# Reading the interface of a minibinder against a DUF458 protein

The starting design is a 64-residue minibinder that lays two helices against its target, a DUF458 domain-containing protein from Eubacteriales.

Target sequence: MLPNVAVEFDENSIFRSLGKGNLTFREAFEEIIKFIEADTNSSYRISIGTDSHVGNGTLFVTCIHVHRIGKGAIGFLHKSLMSRPIRNLREKIYMETCMSLQLAYLFDEEKIDRIYKALGKNGKSPTKGVTFEFHIDIGKRGETKALINEMVGMVSGLNFIPKIKPDSYCASCFADRYTKAI

Starting binder sequence: DEYDEQLESLRILLKNLYERFYEVAENPSDDNDEEREEFLRFLLKMMIFLERIMKRIERRKRRQ

Predicted starting complex, target first:
């Protein structure tokens, strides 16, 4: 049974890996470190984002995507359910962004430092080897422009760079990228 | 400074969530009561989360 959307993310939250089954967030983070350590000469893009699918209720899919530029990726999906079908676009974006914010705050200073240390084992500047992106699924319609400014402002000051469409793809295009990556 | 930017952005989000909570709570809707209650619970949980984060940031600001 899927967790309710109101359950807060923590180190024990279950993410489905596309190669290793269900992992806690703690375990998924260790897999990210292993993935980076396997090729410290590559550049990485770590993206987070949430998408929602409306049916009888609303399914939220929150994703972590770790792209080794030009060489493949790994990813982790968290699914949660709300019984209410969310009809309001503003509500959907608020919920999606709030879900992604919780995940962004799990990537705390210690975890970011561990990523930098893993990259720095090759002697290069680690901050140039990784980009952190926060993907917000908005950016095309007039009613969303004011909302765009709100959402981008809320992410300012995080270690994650906000991206909107067409540059936001994490949750919506995630499966396609994994079909191509090995 | 960077802490002040973080705090201001979080205040704006918190204000927007509070306004949405108030709108839903004070207006009868076509949604059934259980679905509305679930949504209100989510909004409340998110507001509590944001307040916790802001307090953490405020404590870090005082230590600098």
């Amino acid at each position: 049974m899927l967790p309710n959307v109101a359950v807060e993310f923590d180190e024990n939250s279950i993410f489905r890996s596309l190669g290793k089954g269900n992992l806690t967030f703690r375990e998924a983070f260790e897999e990210i470190i292993k993935f980076i350590e396997a090729d410290t000469n590559s550049s990485y893009r770590i993206s987070i984002g949430t998408d929602s699918h409306v049916g009888n209720g609303t399914l939220f899919v929150t994703c972590i995507h770790v792209h080794r530029i030009g060489k493949g990726a790994i990813g982790f999906l968290h699914k949660s359910l709300m019984s209410r079908p969310i009809r309001n676009l503003r509500e959907k974006i608020y919920m999606e962004t709030c879900m992604s914010l919780q995940l962004a705050y799990l990537f705390d200073e210690e975890k970011i430092d561990r990523i930098y240390k893993a990259l720095g084992k090759n002697g290069k500047s680690p901050t140039k080897g990784v980009t952190f992106e926060f993907h917000i699924d908005i950016g095309k319609r007039g009613e969303t422009k004011a909302l765009i400014n709100e959402m981008v402002g809320m992410v300012s000051g995080l270690n994650f760079i906000p991206k909107i469409k067409p540059d936001s793809y994490c949750a919506s295009c995630f499966a396609d990228r994994y079909t191509k990556a090995i | 400074d960077e802490y002040d930017e973080q705090l201001e952005s979080l205040r704006i989000l918190l204000k927007n969530l509070y306004e949405r909570f108030y709108e839903v709570a004070e207006n009868p809707s076509d949604d059934n009561d259980e679905e509305r209650e679930e949504f209100l619970r989510f909004l409340l949980k998110m507001m509590i989360f944001l307040e916790r984060i802001m307090k953490r940031i405020e404590r870090r600001k005082r230590r600098q």

The binder's first helix runs past target residues E91, Y94, E150, M154 and S156. Its second covers the target's M82, M95, C98, Q102 and Y105, with salt bridges to the target's E8 and R84 at the edges of the site.

All structures and effects described here come from computational prediction, not measurement. Each step makes one or more replacements in the baseline, the best binder so far, and is judged against it.

## Step 1

Problem: Binder F39, in the second helix, rests against the target's M82, R84, E91 and M95. What does F39M do?

Solution: It is predicted to weaken binding, and no reliable pose emerges. A flexible methionine may fill this space less well than a flat ring. The baseline stays.

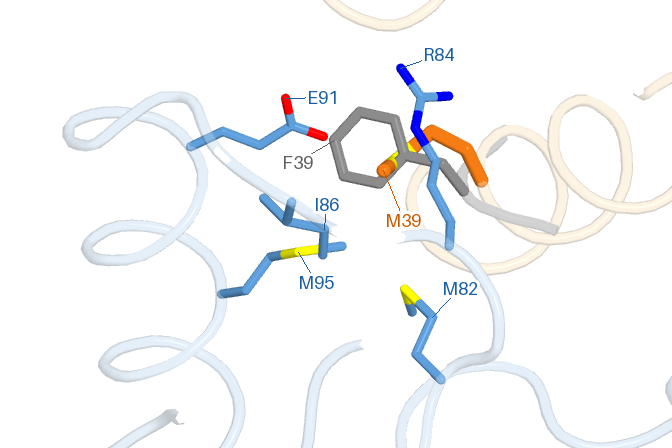
F39M near target M82, R84, E91 and M95, with the old side chain gray, the new one orange and target residues blue. The close-ups each come from a single predicted structure, whose polar contacts are dashed; some don't hold up in repeat predictions, and the text doesn't count them.

## Step 2

Problem: F39I puts a branched side chain in place of that same ring beside target M82 and M95. How does it fare?

Solution: This replacement is computed to be unfavorable and is dropped. Its placement is uncertain, but the two results suggest that hydrophobicity alone is not enough here.

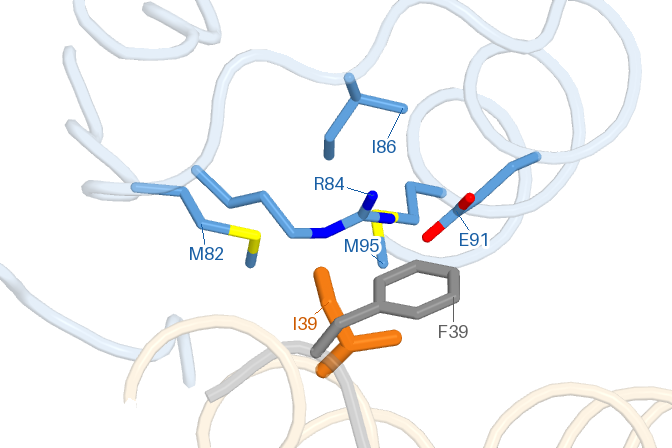
F39I with target M82, R84, I86, E91 and M95.

## Step 3

Problem: Binder Q6, early in the first helix, only grazes target S156, G157 and L158. What follows from Q6T?

Solution: Binding is predicted to improve, and T6 enters the baseline. Threonine hydrogen-bonds to the backbone of target S156 and G157, while binder F39 gains contact with target I86. A short side chain probably holds its polar group in place more easily than glutamine does.

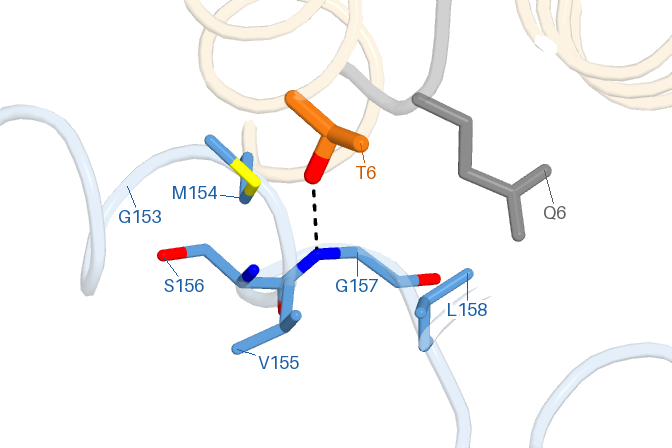
Q6T beside target residues G153 through L158.

## Step 4

Problem: Binder F49, in the second helix, lies against target L101 and Q102. What is the effect of F49W?

Solution: It is predicted to impair binding severely and is not kept. With no trustworthy pose, contacts cannot explain why the larger ring fares poorly in this sequence.

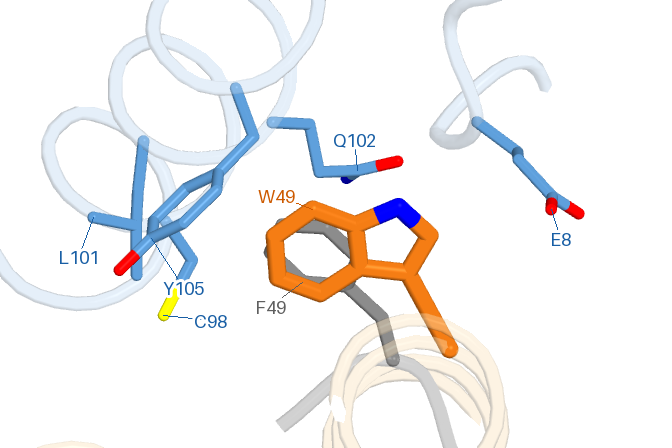
F49W with target E8, C98, L101, Q102 and Y105.

## Step 5

Problem: Binder L13, in the first helix, touches target Y94, C98 and M154. What happens with L13A?

Solution: The replacement is predicted to weaken binding, so leucine stays. Alanine reaches only M154. Binder L17 picks up target Y94, but binder S9, N16 and E35 each lose packing. The methyl group probably leaves this hydrophobic patch underfilled.

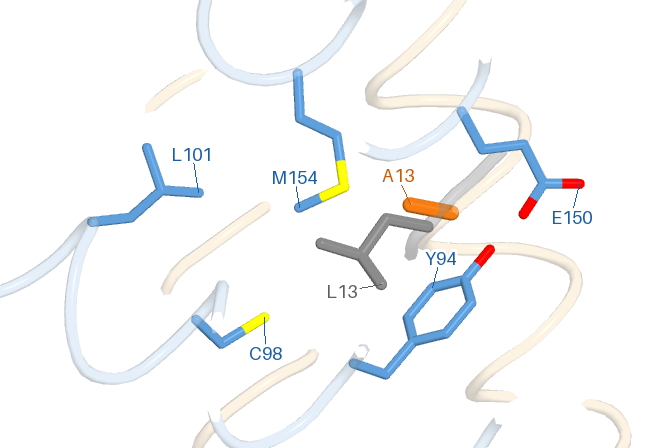
L13A with target Y94, C98, L101, E150 and M154.

## Step 6

Problem: Binder N16 hydrogen-bonds to target Y94 and E150 and leans on the Y94 ring. How does N16D compare?

Solution: It is computed to be highly unfavorable and is set aside. No dependable pose results. Aspartate lacks the amide's hydrogen-bond donor and would bring negative charge near E150, a plausible cost unless its surroundings compensate.

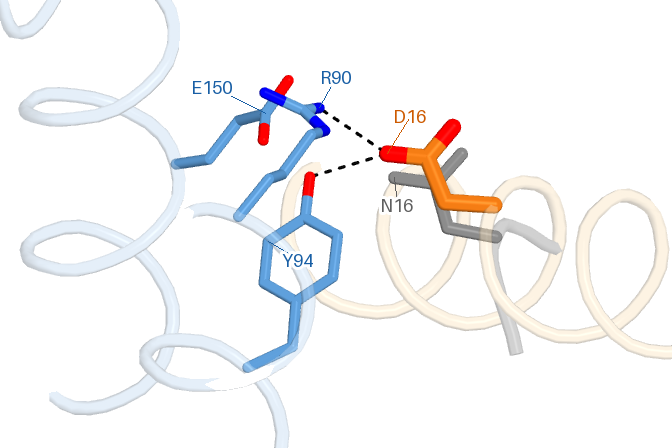
N16D with target R90, Y94 and E150.

## Step 7

Problem: Binder I12, in the first helix, sits against target E150. What does I12K bring?

Solution: Lysine is predicted to impair binding, and I12 remains. The complex cannot be placed with confidence, so the cause is unclear. A nearby opposite charge does not guarantee a useful salt bridge.

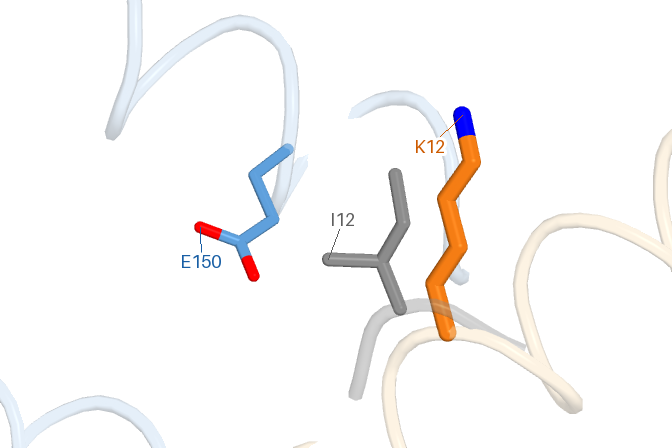
I12K beside target E150.

## Step 8

Problem: F49A trims the binder ring that meets target L101 and Q102 to a methyl group. What results?

Solution: Binding is predicted to weaken sharply, and the baseline holds. There is no reliable structure to inspect, though lost packing against the target helix is a likely cause.

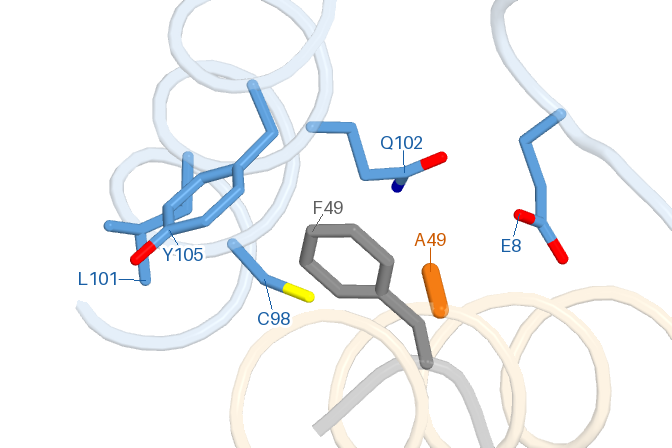
F49A with target E8, C98, L101, Q102 and Y105.

## Step 9

Problem: Binder I12 touches target E150, N16 bonds to target Y94 and E150, and F49 meets target L101 and Q102. What does I12V+N16S+F49Y do?

Solution: The set is computed to be strongly unfavorable and is discarded. Two side chains shorten and a ring gains a hydroxyl, but the pose is uncertain and no single replacement can be blamed.

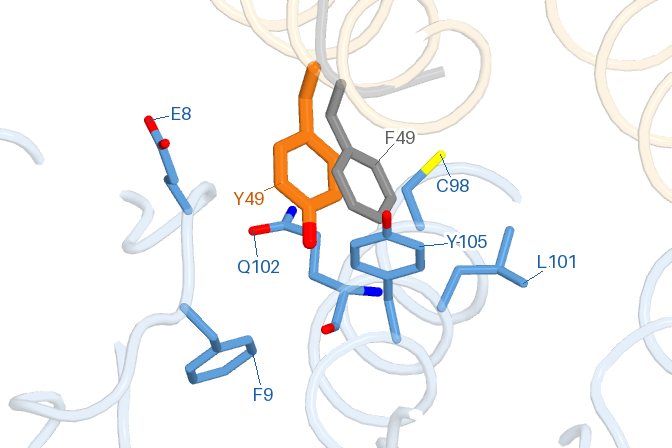
F49Y with target E8, C98, L101, Q102 and Y105.

## Step 10

Problem: Binder E5 skims target G153 and S156. Binder F39 contacts target M82, R84, I86, E91 and M95, and F42 contacts target V5, M82, M95 and M99. How does E5K+F39Y+F42L fare?

Solution: Together they are predicted to impair binding and are not adopted. Y39 hydrogen-bonds to target E91 but loses M95, L42 touches only target V5 and V7, and K5 just brushes target G153. Reduced packing on the methionines may contribute, although the three effects cannot be separated.

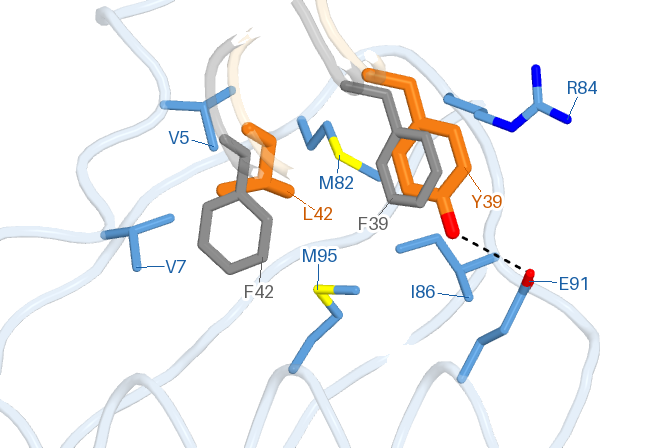
F39Y+F42L with target V5, V7, M82, E91 and M95.

## Step 11

Problem: Binder F39 sits by target M82 and M95, K45 lightly touches target A6 and E8, and F49 meets target L101 and Q102. What comes of F39Q+K45D+F49Q?

Solution: A large weakening of binding is predicted, with no credible pose, so the baseline stands. Losing two rings while placing an acid near target E8 offers several possible causes.

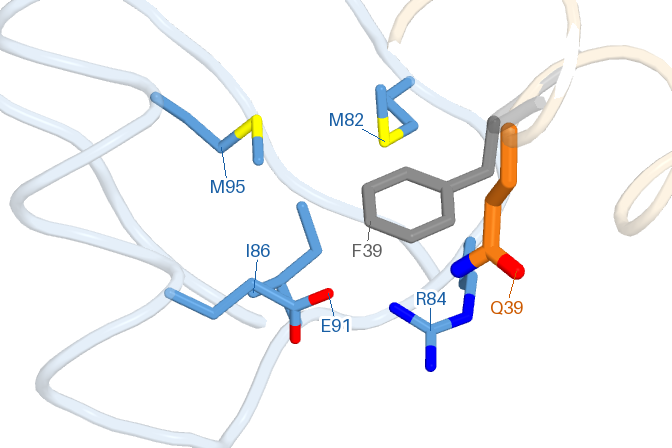
F39Q overlaid on the baseline pose, with target M82, R84, I86, E91 and M95.

## Step 12

Problem: Binder L10 grazes target L101 and M154, E38 hydrogen-bonds to target N4 and S83, and R52 forms a salt bridge with target E8. What does L10A+E38N+R52Y do?

Solution: The combination is predicted to impair binding greatly and is dropped. No dependable pose is found. Asparagine may be too short for glutamate's bonds and tyrosine cannot make the salt bridge, but neither is tested alone.

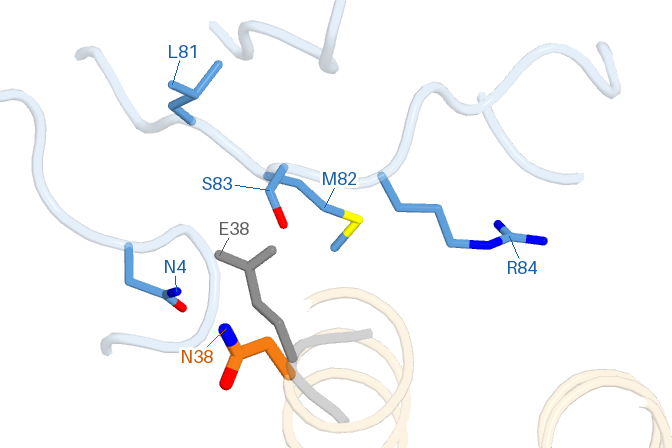
E38N overlaid on the baseline pose, with target N4, M82, S83 and R84.

## Step 13

Problem: Binder R20, in the first helix, packs against target E91 and forms a salt bridge with it, close to the positive target R84. What is the effect of R20S?

Solution: Serine is computed to be very unfavorable and is not kept. The pose is unresolved. Both bulk and charge disappear, and this step alone cannot say which matters.

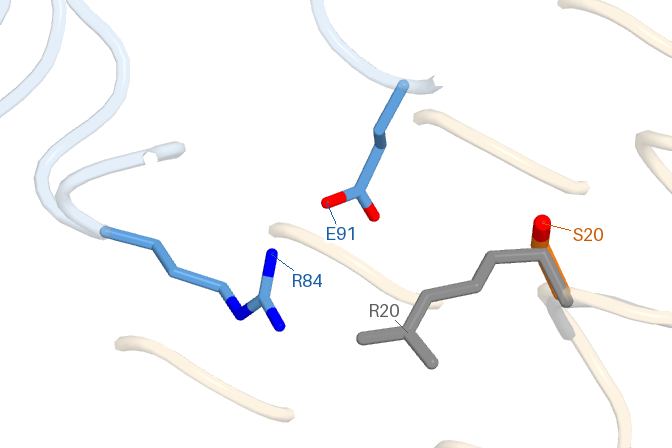
R20S overlaid on the baseline pose, with target R84 and E91.

## Step 14

Problem: Binder E5 skims target G153 and S156, L13 touches target Y94, C98 and M154, and F49 meets target L101 and Q102. How does E5V+L13F+F49W compare?

Solution: The trio is predicted to strengthen binding, and all three join the baseline. F13 adds target T97 to leucine's contacts, W49 extends to target E8 and Y105, and V5 of the binder stays peripheral. Broader aromatic packing may explain the gain, but no replacement earns individual credit. F49W alone was strongly unfavorable in step 4, so its effect appears to depend on its companions.

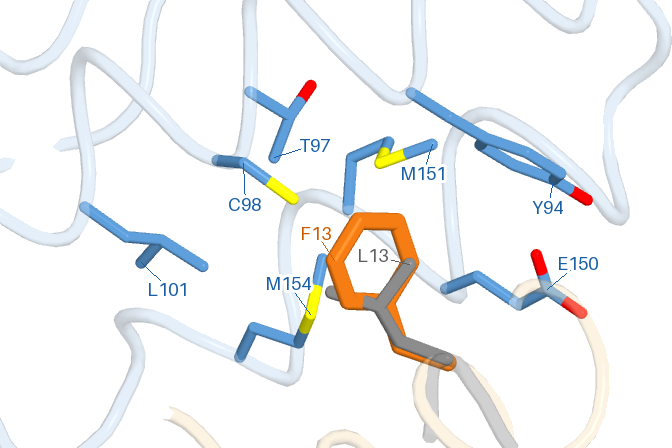
L13F with target Y94, T97, C98, L101 and M154.

## Step 15

Problem: Binder F42, in the second helix, contacts target V5, A6, M82, M95 and M99. What happens with F42E?

Solution: Predicted binding is essentially unchanged, and the baseline keeps F42. Glutamate touches target A6, V7 and M82. Binder M46 takes up target M95 and W49 gains target C98, while other contacts are lost. This repacking may offset the missing ring.

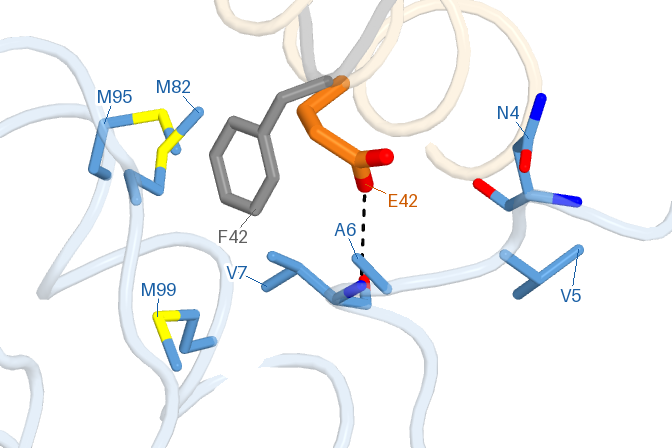
F42E with target V5, A6, V7, M82, M95 and M99.

## Step 16

Problem: Binder R20 still pairs with target E91 and lies near target R84. What does R20I do?

Solution: Isoleucine is predicted to improve binding and is carried forward. It packs against target R90, E91 and Y94, and no longer puts positive charge near R84. Binder N16 gains a hydrogen bond to target R90, and F13 reaches target L147. Read alongside R20S, this suggests that packing matters more here than the salt bridge.

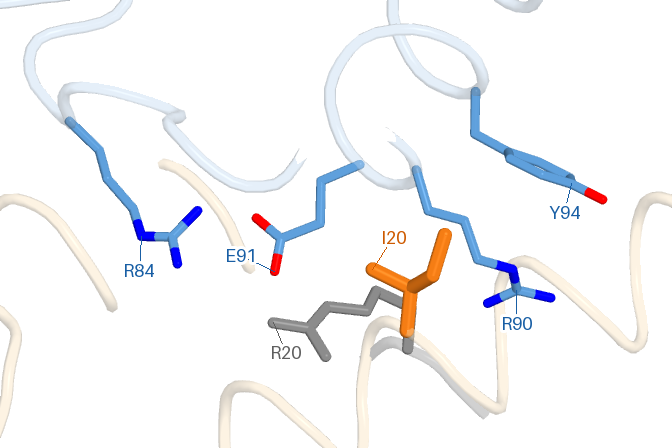
R20I with target R84, R90, E91 and Y94.

## Step 17

Problem: Binder I12 touches target E150, N16 hydrogen-bonds to target R90, Y94 and E150, and I53 rests on target Y105. What follows from I12S+N16D+I53T?

Solution: The set is computed to be about neutral, so the baseline is retained. S12 hydrogen-bonds to target E150, and T53 keeps the Y105 contact. D16 remains near the like charge of E150 but bonds to target Y94 and forms a salt bridge with target R90. That pairing may help explain why aspartate is tolerated here, unlike in step 6.

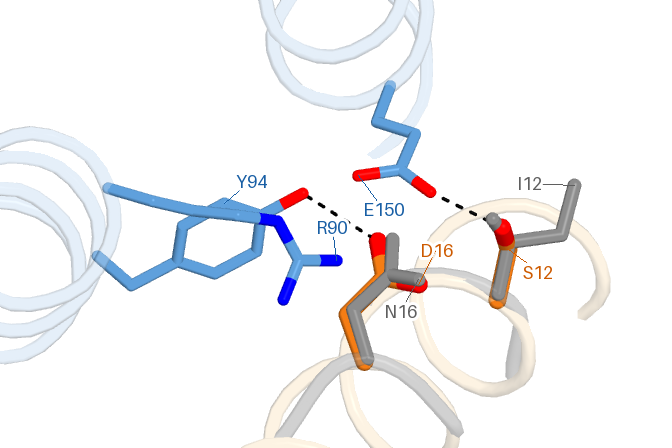
I12S+N16D with target R90, Y94 and E150.

## Step 18

Problem: Binder S9 lies against target E150, G153 and M154. Binder W49 spans target E8, L101, Q102 and Y105, and I53 touches target Y105. How does S9N+W49I+I53Y fare?

Solution: These replacements are predicted to weaken binding and are not kept. N9 bonds to the target G153 backbone, while binder T6 loses its bond there. Y53 spreads over target L101, A104, Y105 and L158, but I49 retains only target Q102. The losses may outweigh the gains, though no one replacement is isolated.

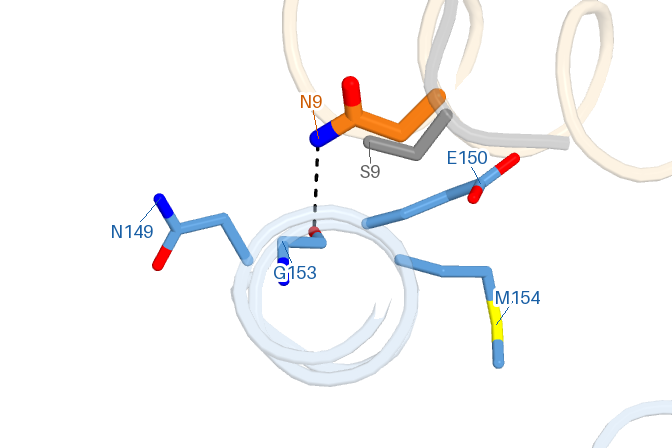
S9N with target N149, E150, G153 and M154.

## What this target wants from a binder

The best design is the baseline from step 16, carrying E5V+Q6T+L13F+R20I+F49W. It is predicted to bind far more strongly than the starting design, and its interface is modelled with confidence.

Final binder sequence: DEYDVTLESLRIFLKNLYEIFYEVAENPSDDNDEEREEFLRFLLKMMIWLERIMKRIERRKRRQ

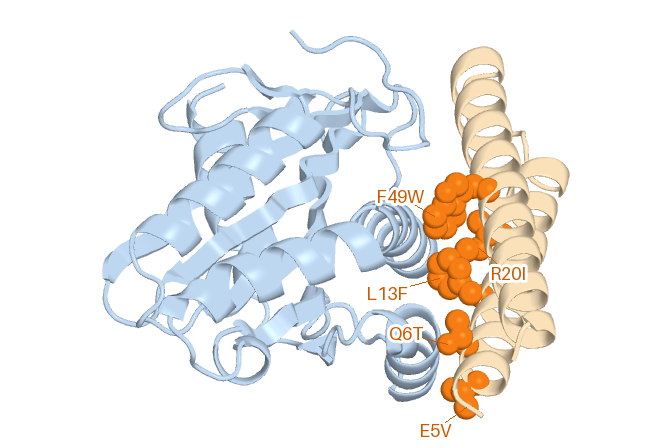
The final complex, with the target pale blue, the binder pale orange and side chains that differ from the start as orange spheres.

On the binder's first helix, the predictions favor threonine at position 6, hydrogen-bonding near target G153 and S156, and a large hydrophobic residue at 13, against target Y94, C98 and M154. Asparagine at 16 links target R90, Y94 and E150, and isoleucine at 20 packs beside target E91 and Y94.

On the second helix, they favor phenylalanine at 39, against target M82 and M95, and an aromatic ring at 49, over target L101 and Q102. Tryptophan at 49 is favored only in the company of E5V and L13F. Binder E38 and R52 supply polar contacts to target S83 and E8, though neither is tested alone. Position 42 is more forgiving than its many contacts suggest.

The predictions argue against very small side chains at binder positions 13, 20 and 49, methionine or isoleucine at 39, lysine at 12, and aspartate at 16 without a compensating partner such as target R90.